# Reading a nanobody interface, mutation by mutation

The surface this nanobody covers is built from a short helix, the loop and strand that follow it, and a rim of neighbouring loops and helix. It belongs to an NAD-dependent epimerase/dehydratase domain-containing protein from ecological metagenomes.

Target sequence: MPIKEDVRRNHGTPYALQKLIGEQYVCMYATLYGVPGISLIYSNVFGTRRQTEKGAYPNVLAAFSKQKKELGRLLITGDGEQTRDFIHVYDVVDANLKAALSDVGDGSVLNISSGRQTSINAIAGFFDCPVDYIEPRPGEARHLVLDPTKARDILGWSCKISLEKGIKLYFSS

Starting nanobody: QVQLQESGGGLVQPGGSLRLSCAASGTTFSRNLTGWYRQAPGKERELVASIAPSGRTYYAESVEGRFTISRDNVKNTLYLQMNSLKPEDTAMYYCRDFRSGSWGQGTQVTVSS

Structure prediction before any mutation:
Amino acid sequence: MPIKEDVRRNHGTPYALQKLIGEQYVCMYATLYGVPGISLIYSNVFGTRRQTEKGAYPNVLAAFSKQKKELGRLLITGDGEQTRDFIHVYDVVDANLKAALSDVGDGSVLNISSGRQTSINAIAGFFDCPVDYIEPRPGEARHLVLDPTKARDILGWSCKISLEKGIKLYFSS
Amino acid sequence: QVQLQESGGGLVQPGGSLRLSCAASGTTFSRNLTGWYRQAPGKERELVASIAPSGRTYYAESVEGRFTISRDNVKNTLYLQMNSLKPEDTAMYYCRDFRSGSWGQGTQVTVSS
């Protein structure tokens, strides 16, 4: 179920709280490209291997890259059916450009996301590497997907880079 | 130890259908993440679809709505139903057991007008 911008955040677990803090931190970085009065909330951003692995919010792509290199195996917490919303950095840049050129600077808050659920199992499949399952992390959200409809309606923005294309760009870097 | 045997590939016209099968020994598909990959000439192998032990499926965006992954737990066989085939679906198709990392030998699918 995609999360809309006006849904109150759940702070009941350490992971959910860390995620919320990270979103506000990412919004601070994103204001380098935004306009006054528009706030952009990103789902899980990834780019080149260098950008993704060195980002402030390491995601499963960075973790799996390190595990493949160091262990020769990927470690999946829980059953791997948890889902996340991944968005490529080029789509994020496009959203920032559209926001900067927009005449709608009214305090809008917009999800910048793909709106698609991708399981950790599916992400592991992009790494040519065997997988193992380990104990779930306490408090890990089961499904985190953001609804990008408001960004489309207000900015004319939509995610253009498929997960598959974005992953190909990731591995090419 | 783990052995995977793909079958069901062939030549088909655009818009046609094929069903791929993968028989397994040395592993139990119902207990493992399993999936189908494809590799076109000169390109890297890419994930097409996967199915978790729970039955939850994933599809690459390029095939969603056209392909269906399924599993017969009694026969220990993985399937890929491919409908509305396009020339860009032309590739060698492989099944995979993610726990062992094992691959089958592949089955060729060719879609040409």

Residues are numbered sequentially along each chain, without an antibody numbering scheme. All structures and binding outcomes here are computed, not measured.

Each round mutates the best design so far, called the reference, and is compared with it. The first reference is the starting nanobody, which cannot be placed reliably on the target.

## Round 1: Y58K and R96S

Do Y58K in CDR2 and R96S in CDR3 weaken or strengthen predicted binding?

Result: They weaken it. The pair swaps an aromatic ring for a positive charge and removes a positive charge elsewhere. Neither design docks reliably, so contacts cannot explain the drop. The reference stays.

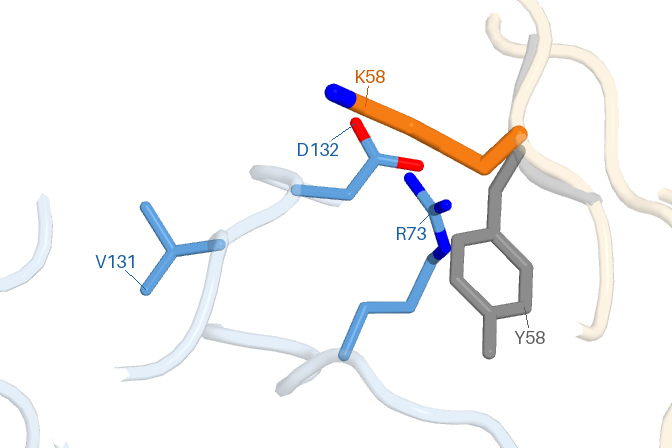
Y58K near target Arg73, Val131 and Asp132, with the old binder laid onto the new pose; in close-ups the old side chain is gray, the new one orange and the target's residues blue. These views use one predicted model apiece and draw its polar contacts as dashes; the text counts only contacts that most of the models share.

## Round 2: S54Y and R96K

Gain, loss or no change from S54Y in CDR2 together with R96K?

Result: A predicted loss. Lysine keeps the charge at position 96 while tyrosine adds bulk at 54, but with both placements uncertain, neither can be blamed.

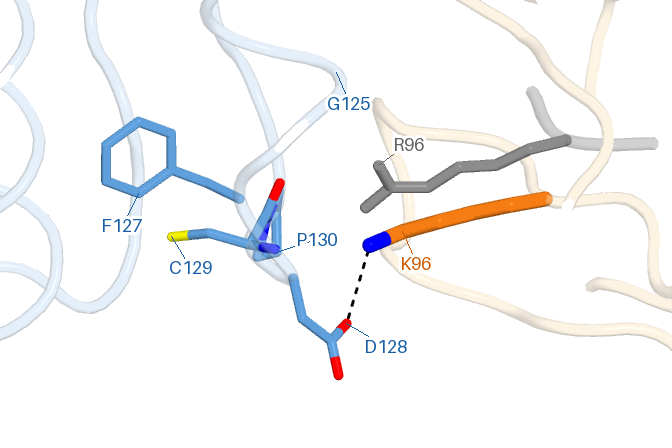
R96K with target Gly125, Phe127, Asp128, Cys129 and Pro130.

## Round 3: S54A and R99L

Do S54A and the CDR3 mutation R99L give better predicted affinity than the reference has?

Result: No, poorer. Both replace polar side chains with hydrophobic ones, and there is still no trustworthy complex to interpret.

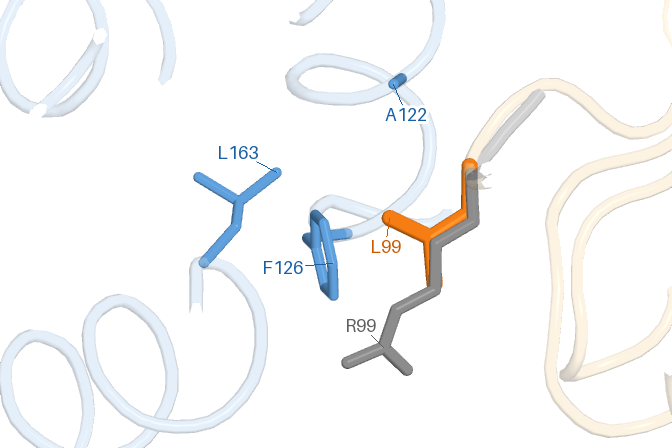
R99L near target Ala122, Phe126 and Leu163, with the old binder laid onto the new pose.

## Round 4: R56K and R99Q

How do R56K in CDR2 and R99Q in CDR3 change binding?

Result: They greatly boost predicted binding, and this design becomes the reference. A well-defined complex appears. Binder Lys56 rests against target Glu81, and the backbone of binder Gln99 hydrogen-bonds to target Arg73.

Lysine suits an acidic neighbour, and losing the charge at 99 may ease the approach to Arg73. The mutations arrive together, so they share the credit.

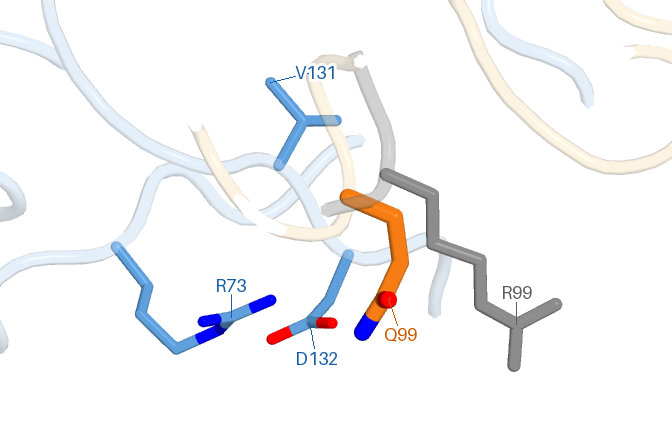
R99Q with target Arg73, Val131 and Asp132.

## Round 5: S54Y and R96G

Rate S54Y with R96G: helps, hurts or neutral?

Result: It hurts predicted binding badly. In the reference, binder Ser54 grazes target Glu81. Binder Arg96 lies against target Asp128, forms a salt bridge with it and hydrogen-bonds to the backbone of Phe127. Glycine can supply none of these side-chain contacts, and the variant has no reliable placement, though Tyr54 may also contribute.

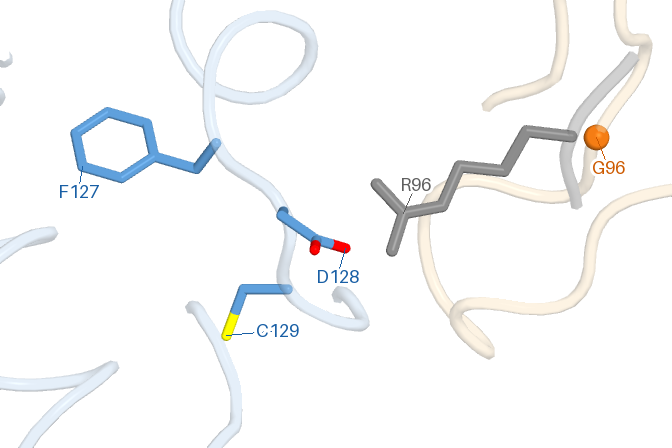
R96G near target Phe127, Asp128 and Cys129, with the variant laid onto the earlier design's pose.

## Round 6: K56D

Does K56D weaken or strengthen predicted binding?

Result: It weakens it sharply. Binder Lys56 sits against target Glu81, whereas the aspartate variant no longer docks convincingly. Losing the long, positive side chain is the likely cause, perhaps worsened by repulsion between two acids.

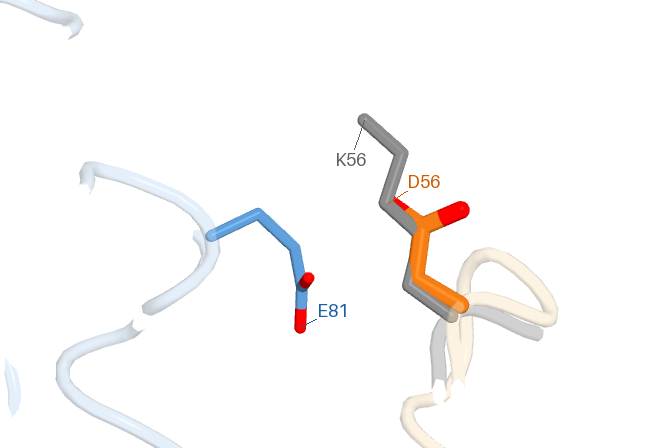
K56D with target Glu81.

## Round 7: F98H

Gain, loss or no change from F98H in CDR3?

Result: A predicted gain, and His98 joins the reference. Both rings nestle against target Gly125 and Val131, and both designs have a backbone-to-backbone hydrogen bond with Val131. These unchanged contacts do not explain the gain. A smaller, polar ring may simply sit better beside the target's backbone.

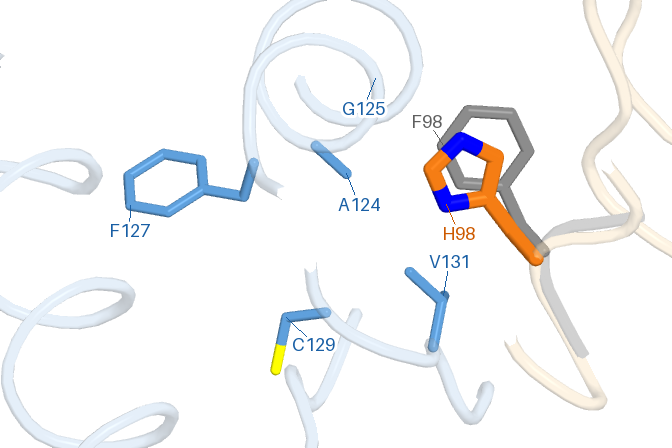
F98H with target Ala124, Gly125, Phe127, Cys129 and Val131.

## Round 8: S54D and Y59S

Do S54D and Y59S, both in CDR2, improve predicted affinity?

Result: No, it is far poorer. Where binder Ser54 only brushes target Glu81, Asp54 brings a negative charge close to both Asp79 and Glu81, which probably repel it. Binder Ser59 also loses the tyrosine's light contact with target Glu164.

Elsewhere, binder Tyr58 loses its hydrogen bond to Glu164, and binder Arg96 its bond to the Phe127 backbone. A new salt bridge from binder Glu46 to target Lys168 and a hydrogen bond from the binder's Ser62 backbone to Glu164 do not compensate.

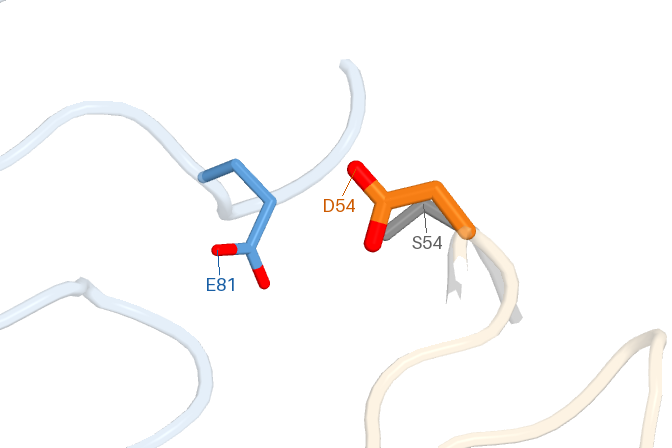
S54D with target Glu81.

## Round 9: A52Y and H98F

How do A52Y in CDR2 and H98F change binding?

Result: They severely erode predicted binding. The nanobody settles in a different orientation. Binder Ala52 lightly contacts target Glu81 and Asn121, but Tyr52 lies against Gly78, Glu135 and Pro136 and hydrogen-bonds to the Asp79 backbone. Binder residue 98 leaves target Gly125 and Val131 for Asp79 and Tyr133.

Phe98 fits the original orientation in round 4, so the bulky tyrosine probably drives the move. New contacts need not mean a better interface.

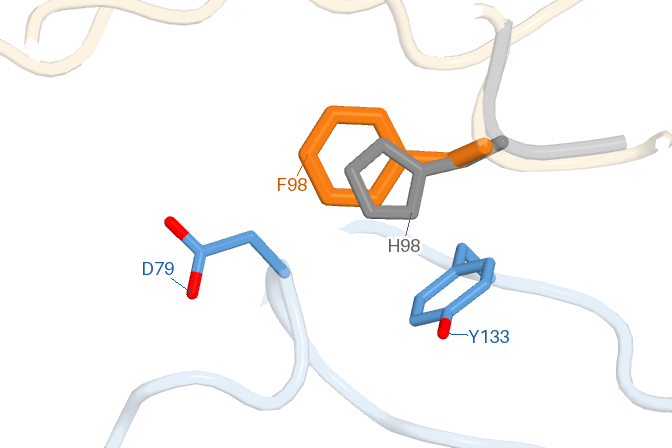
H98F with target Asp79 and Tyr133, with the old binder laid onto the new pose.

## Round 10: K56Y

Rate K56Y: helps, hurts or neutral?

Result: It hurts predicted binding greatly, leaving no dependable complex. Tyrosine brings no negative charge, yet it cannot stand in for binder Lys56 against target Glu81. This suggests that lysine's charge or flexibility matters, beyond merely avoiding repulsion.

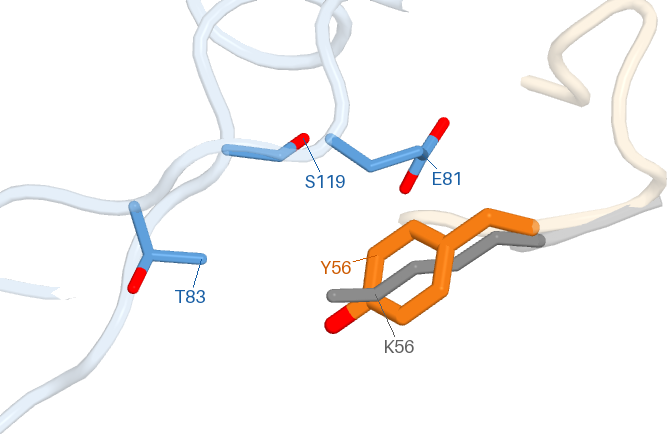
K56Y with target Glu81, Thr83 and Ser119.

## Round 11: R96T

Does R96T weaken or strengthen predicted binding?

Result: It weakens it drastically, and the placement becomes uncertain. Threonine is short and neutral, so it cannot reproduce binder Arg96's salt bridge to target Asp128 and is unlikely to reach the Phe127 backbone. Unlike round 5, this round isolates the arginine's importance.

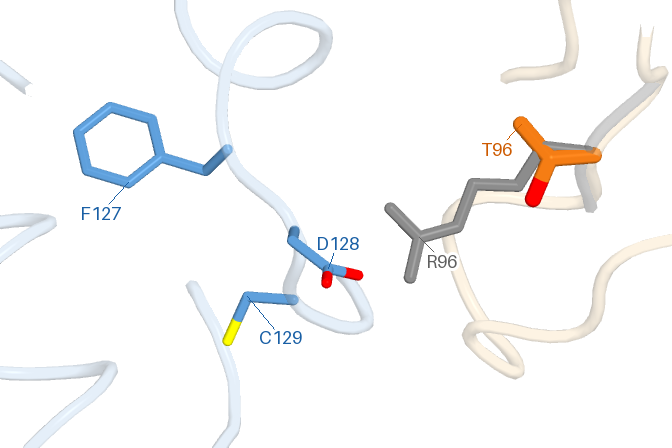
R96T near target Phe127, Asp128 and Cys129, with the variant laid onto the earlier design's pose.

## Round 12: H98I and G101L

Gain, loss or no change from H98I with G101L, both in CDR3?

Result: A large predicted loss. In the reference, binder His98 meets target Gly125 and Val131, while binder Gly101 skims target Pro130. With two branched hydrophobic side chains in their place, no credible docking remains. Either could be responsible.

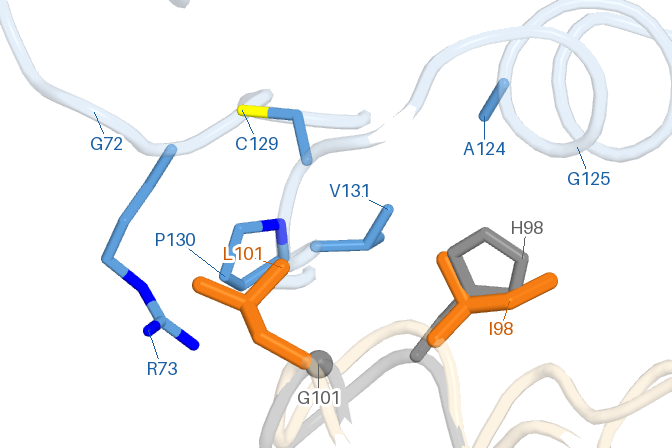
H98I and G101L near target Arg73, Gly125, Pro130 and Val131, with the variant laid onto the earlier design's pose.

## Round 13: S100N

Does S100N in CDR3 give better predicted affinity than the reference has?

Result: No, about equal, so Ser100 stays. Serine and asparagine alike make only glancing contact with target Pro130. Binder Leu33 gains contact with target Ala124 and binder His98 gains a hydrogen bond to the Cys129 backbone, while binder Arg96 loses its bond to Phe127. These shifts appear to balance.

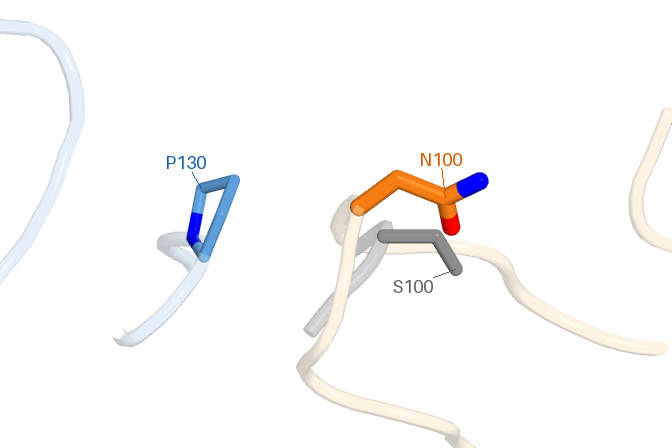
S100N with target Pro130.

## Round 14: H98F and S100N

How does combining H98F with S100N change binding?

Result: It erodes predicted binding considerably. Binder Phe98 keeps the histidine's contacts with target Gly125 and Val131, and Asn100 still just reaches Pro130. Binder Arg96 again loses its bond to Phe127.

Since S100N alone is neutral, the comparison points to H98F. Phenylalanine's ring cannot form hydrogen bonds as histidine's can, which may be why the Cys129 bond of round 13 does not appear.

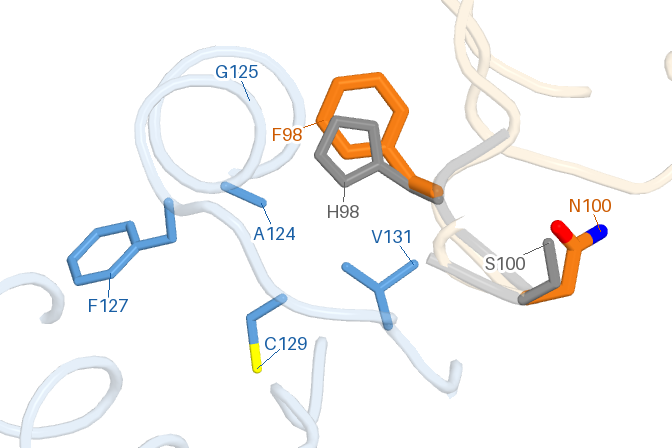
H98F and S100N, with target Ala124, Gly125, Phe127, Cys129 and Val131.

## Round 15: K56N and H98F

Rate K56N with H98F: helps, hurts or neutral?

Result: It hurts predicted binding heavily. The contacts of binder Lys56 with target Glu81, and of binder His98 with Gly125 and Val131, give way to an uncertain placement. The round 4 design docks with Phe98 and differs from this one only at 56, which implicates the short, neutral asparagine.

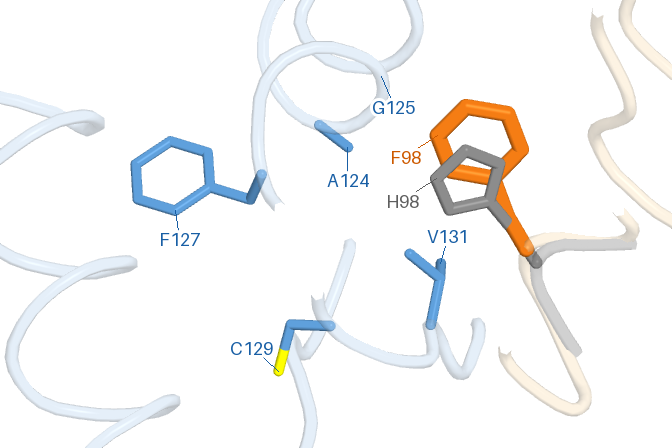
H98F near target Ala124, Gly125, Cys129 and Val131, with the variant laid onto the earlier design's pose.

## Round 16: P53F

Does P53F in CDR2 weaken or strengthen predicted binding?

Result: It weakens it greatly. Binder Pro53 sits against the ring of target Tyr133, but the phenylalanine variant cannot be positioned with confidence. Proline is compact and restrains its loop, so the replacement may crowd the site or loosen CDR2.

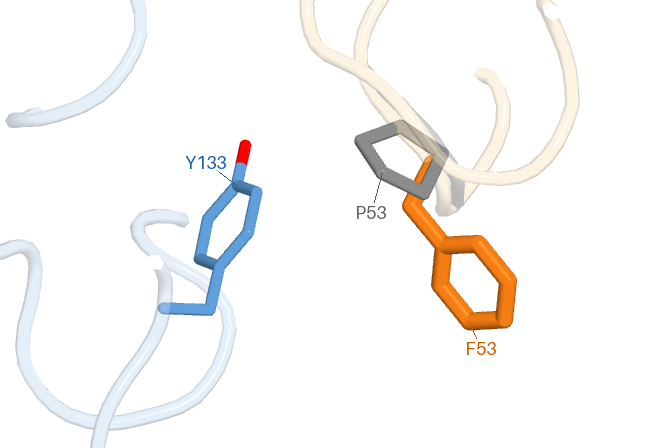
P53F near target Tyr133, with the variant laid onto the earlier design's pose.

## Round 17: S54V and G101T

Gain, loss or no change from S54V with G101T?

Result: A predicted gain, and both enter the reference. Two marginal contacts become snug: binder Val54 against target Glu81, and binder Thr101 against target Pro130. Modest, uncharged side chains plausibly fill these gaps without crowding, though their separate contributions are unknown.

Binder Leu33 also gains contact with target Ala124, and binder His98 hydrogen-bonds to the Cys129 backbone while leaving Gly125. Binder Arg96 loses its Phe127 bond and its close packing with Asp128, but keeps the salt bridge.

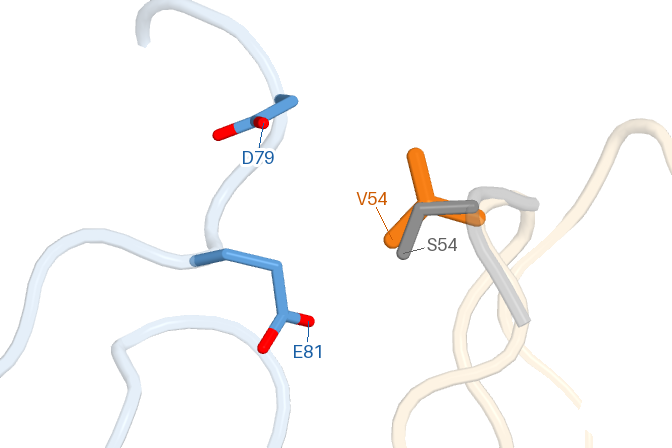
S54V with target Asp79 and Glu81.

## Round 18: H98I

Does H98I give better predicted affinity than the reference has?

Result: No, far poorer, with no reliable complex. Binder His98 hydrogen-bonds to the backbone of target Cys129, besides leaning on Val131 and pairing with its backbone. Isoleucine has neither a flat ring nor a polar group, so hydrophobicity alone seems insufficient here.

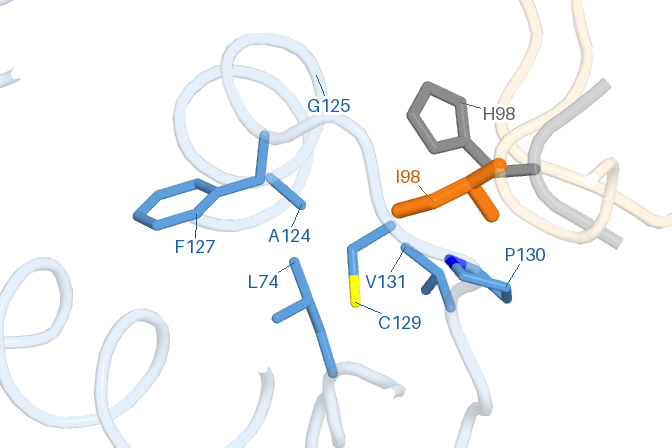
H98I near target Leu74, Cys129, Pro130 and Val131, with the variant laid onto the earlier design's pose.

## What this target wants

The best design comes from round 17 and carries S54V, R56K, F98H, R99Q and G101T. Its modelled interface is confident, and its predicted binding is far better than the start's.

Final nanobody: QVQLQESGGGLVQPGGSLRLSCAASGTTFSRNLTGWYRQAPGKERELVASIAPVGKTYYAESVEGRFTISRDNVKNTLYLQMNSLKPEDTAMYYCRDHQSTSWGQGTQVTVSS

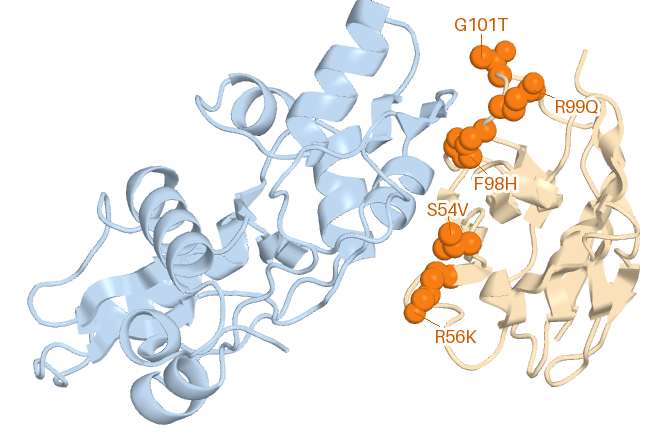
The whole final complex, with the target pale blue, the binder pale orange and the side chains that differ from the start shown as orange spheres.

In CDR3, the predictions favor arginine at 96 to pair with target Asp128, and a polar histidine ring at 98 beside Cys129 and Val131. Gln99 and Thr101 each arrive with a partner mutation, so their support is less direct. Position 100 accepts serine or asparagine.

In CDR2, they favor small Ala52 against target Asn121, compact Pro53 against Tyr133, and uncharged Val54 with positive Lys56 against Glu81.

The target's helices are covered by binder Leu33 at Ala124, Leu47 at Gly125 and Phe126, and Tyr58 at Ala122, Phe126 and Leu163. Binder Tyr37 hydrogen-bonds to the Gly125 backbone, and the binder's Glu61 backbone to Glu164. None of these is tested alone, nor is binder Glu46, whose charge remains close to that of Glu164.

The predictions argue against acids facing target Asp79 and Glu81, large rings at binder positions 52, 53 and 56, short neutral residues at 56 or 96, and purely hydrophobic side chains at 98.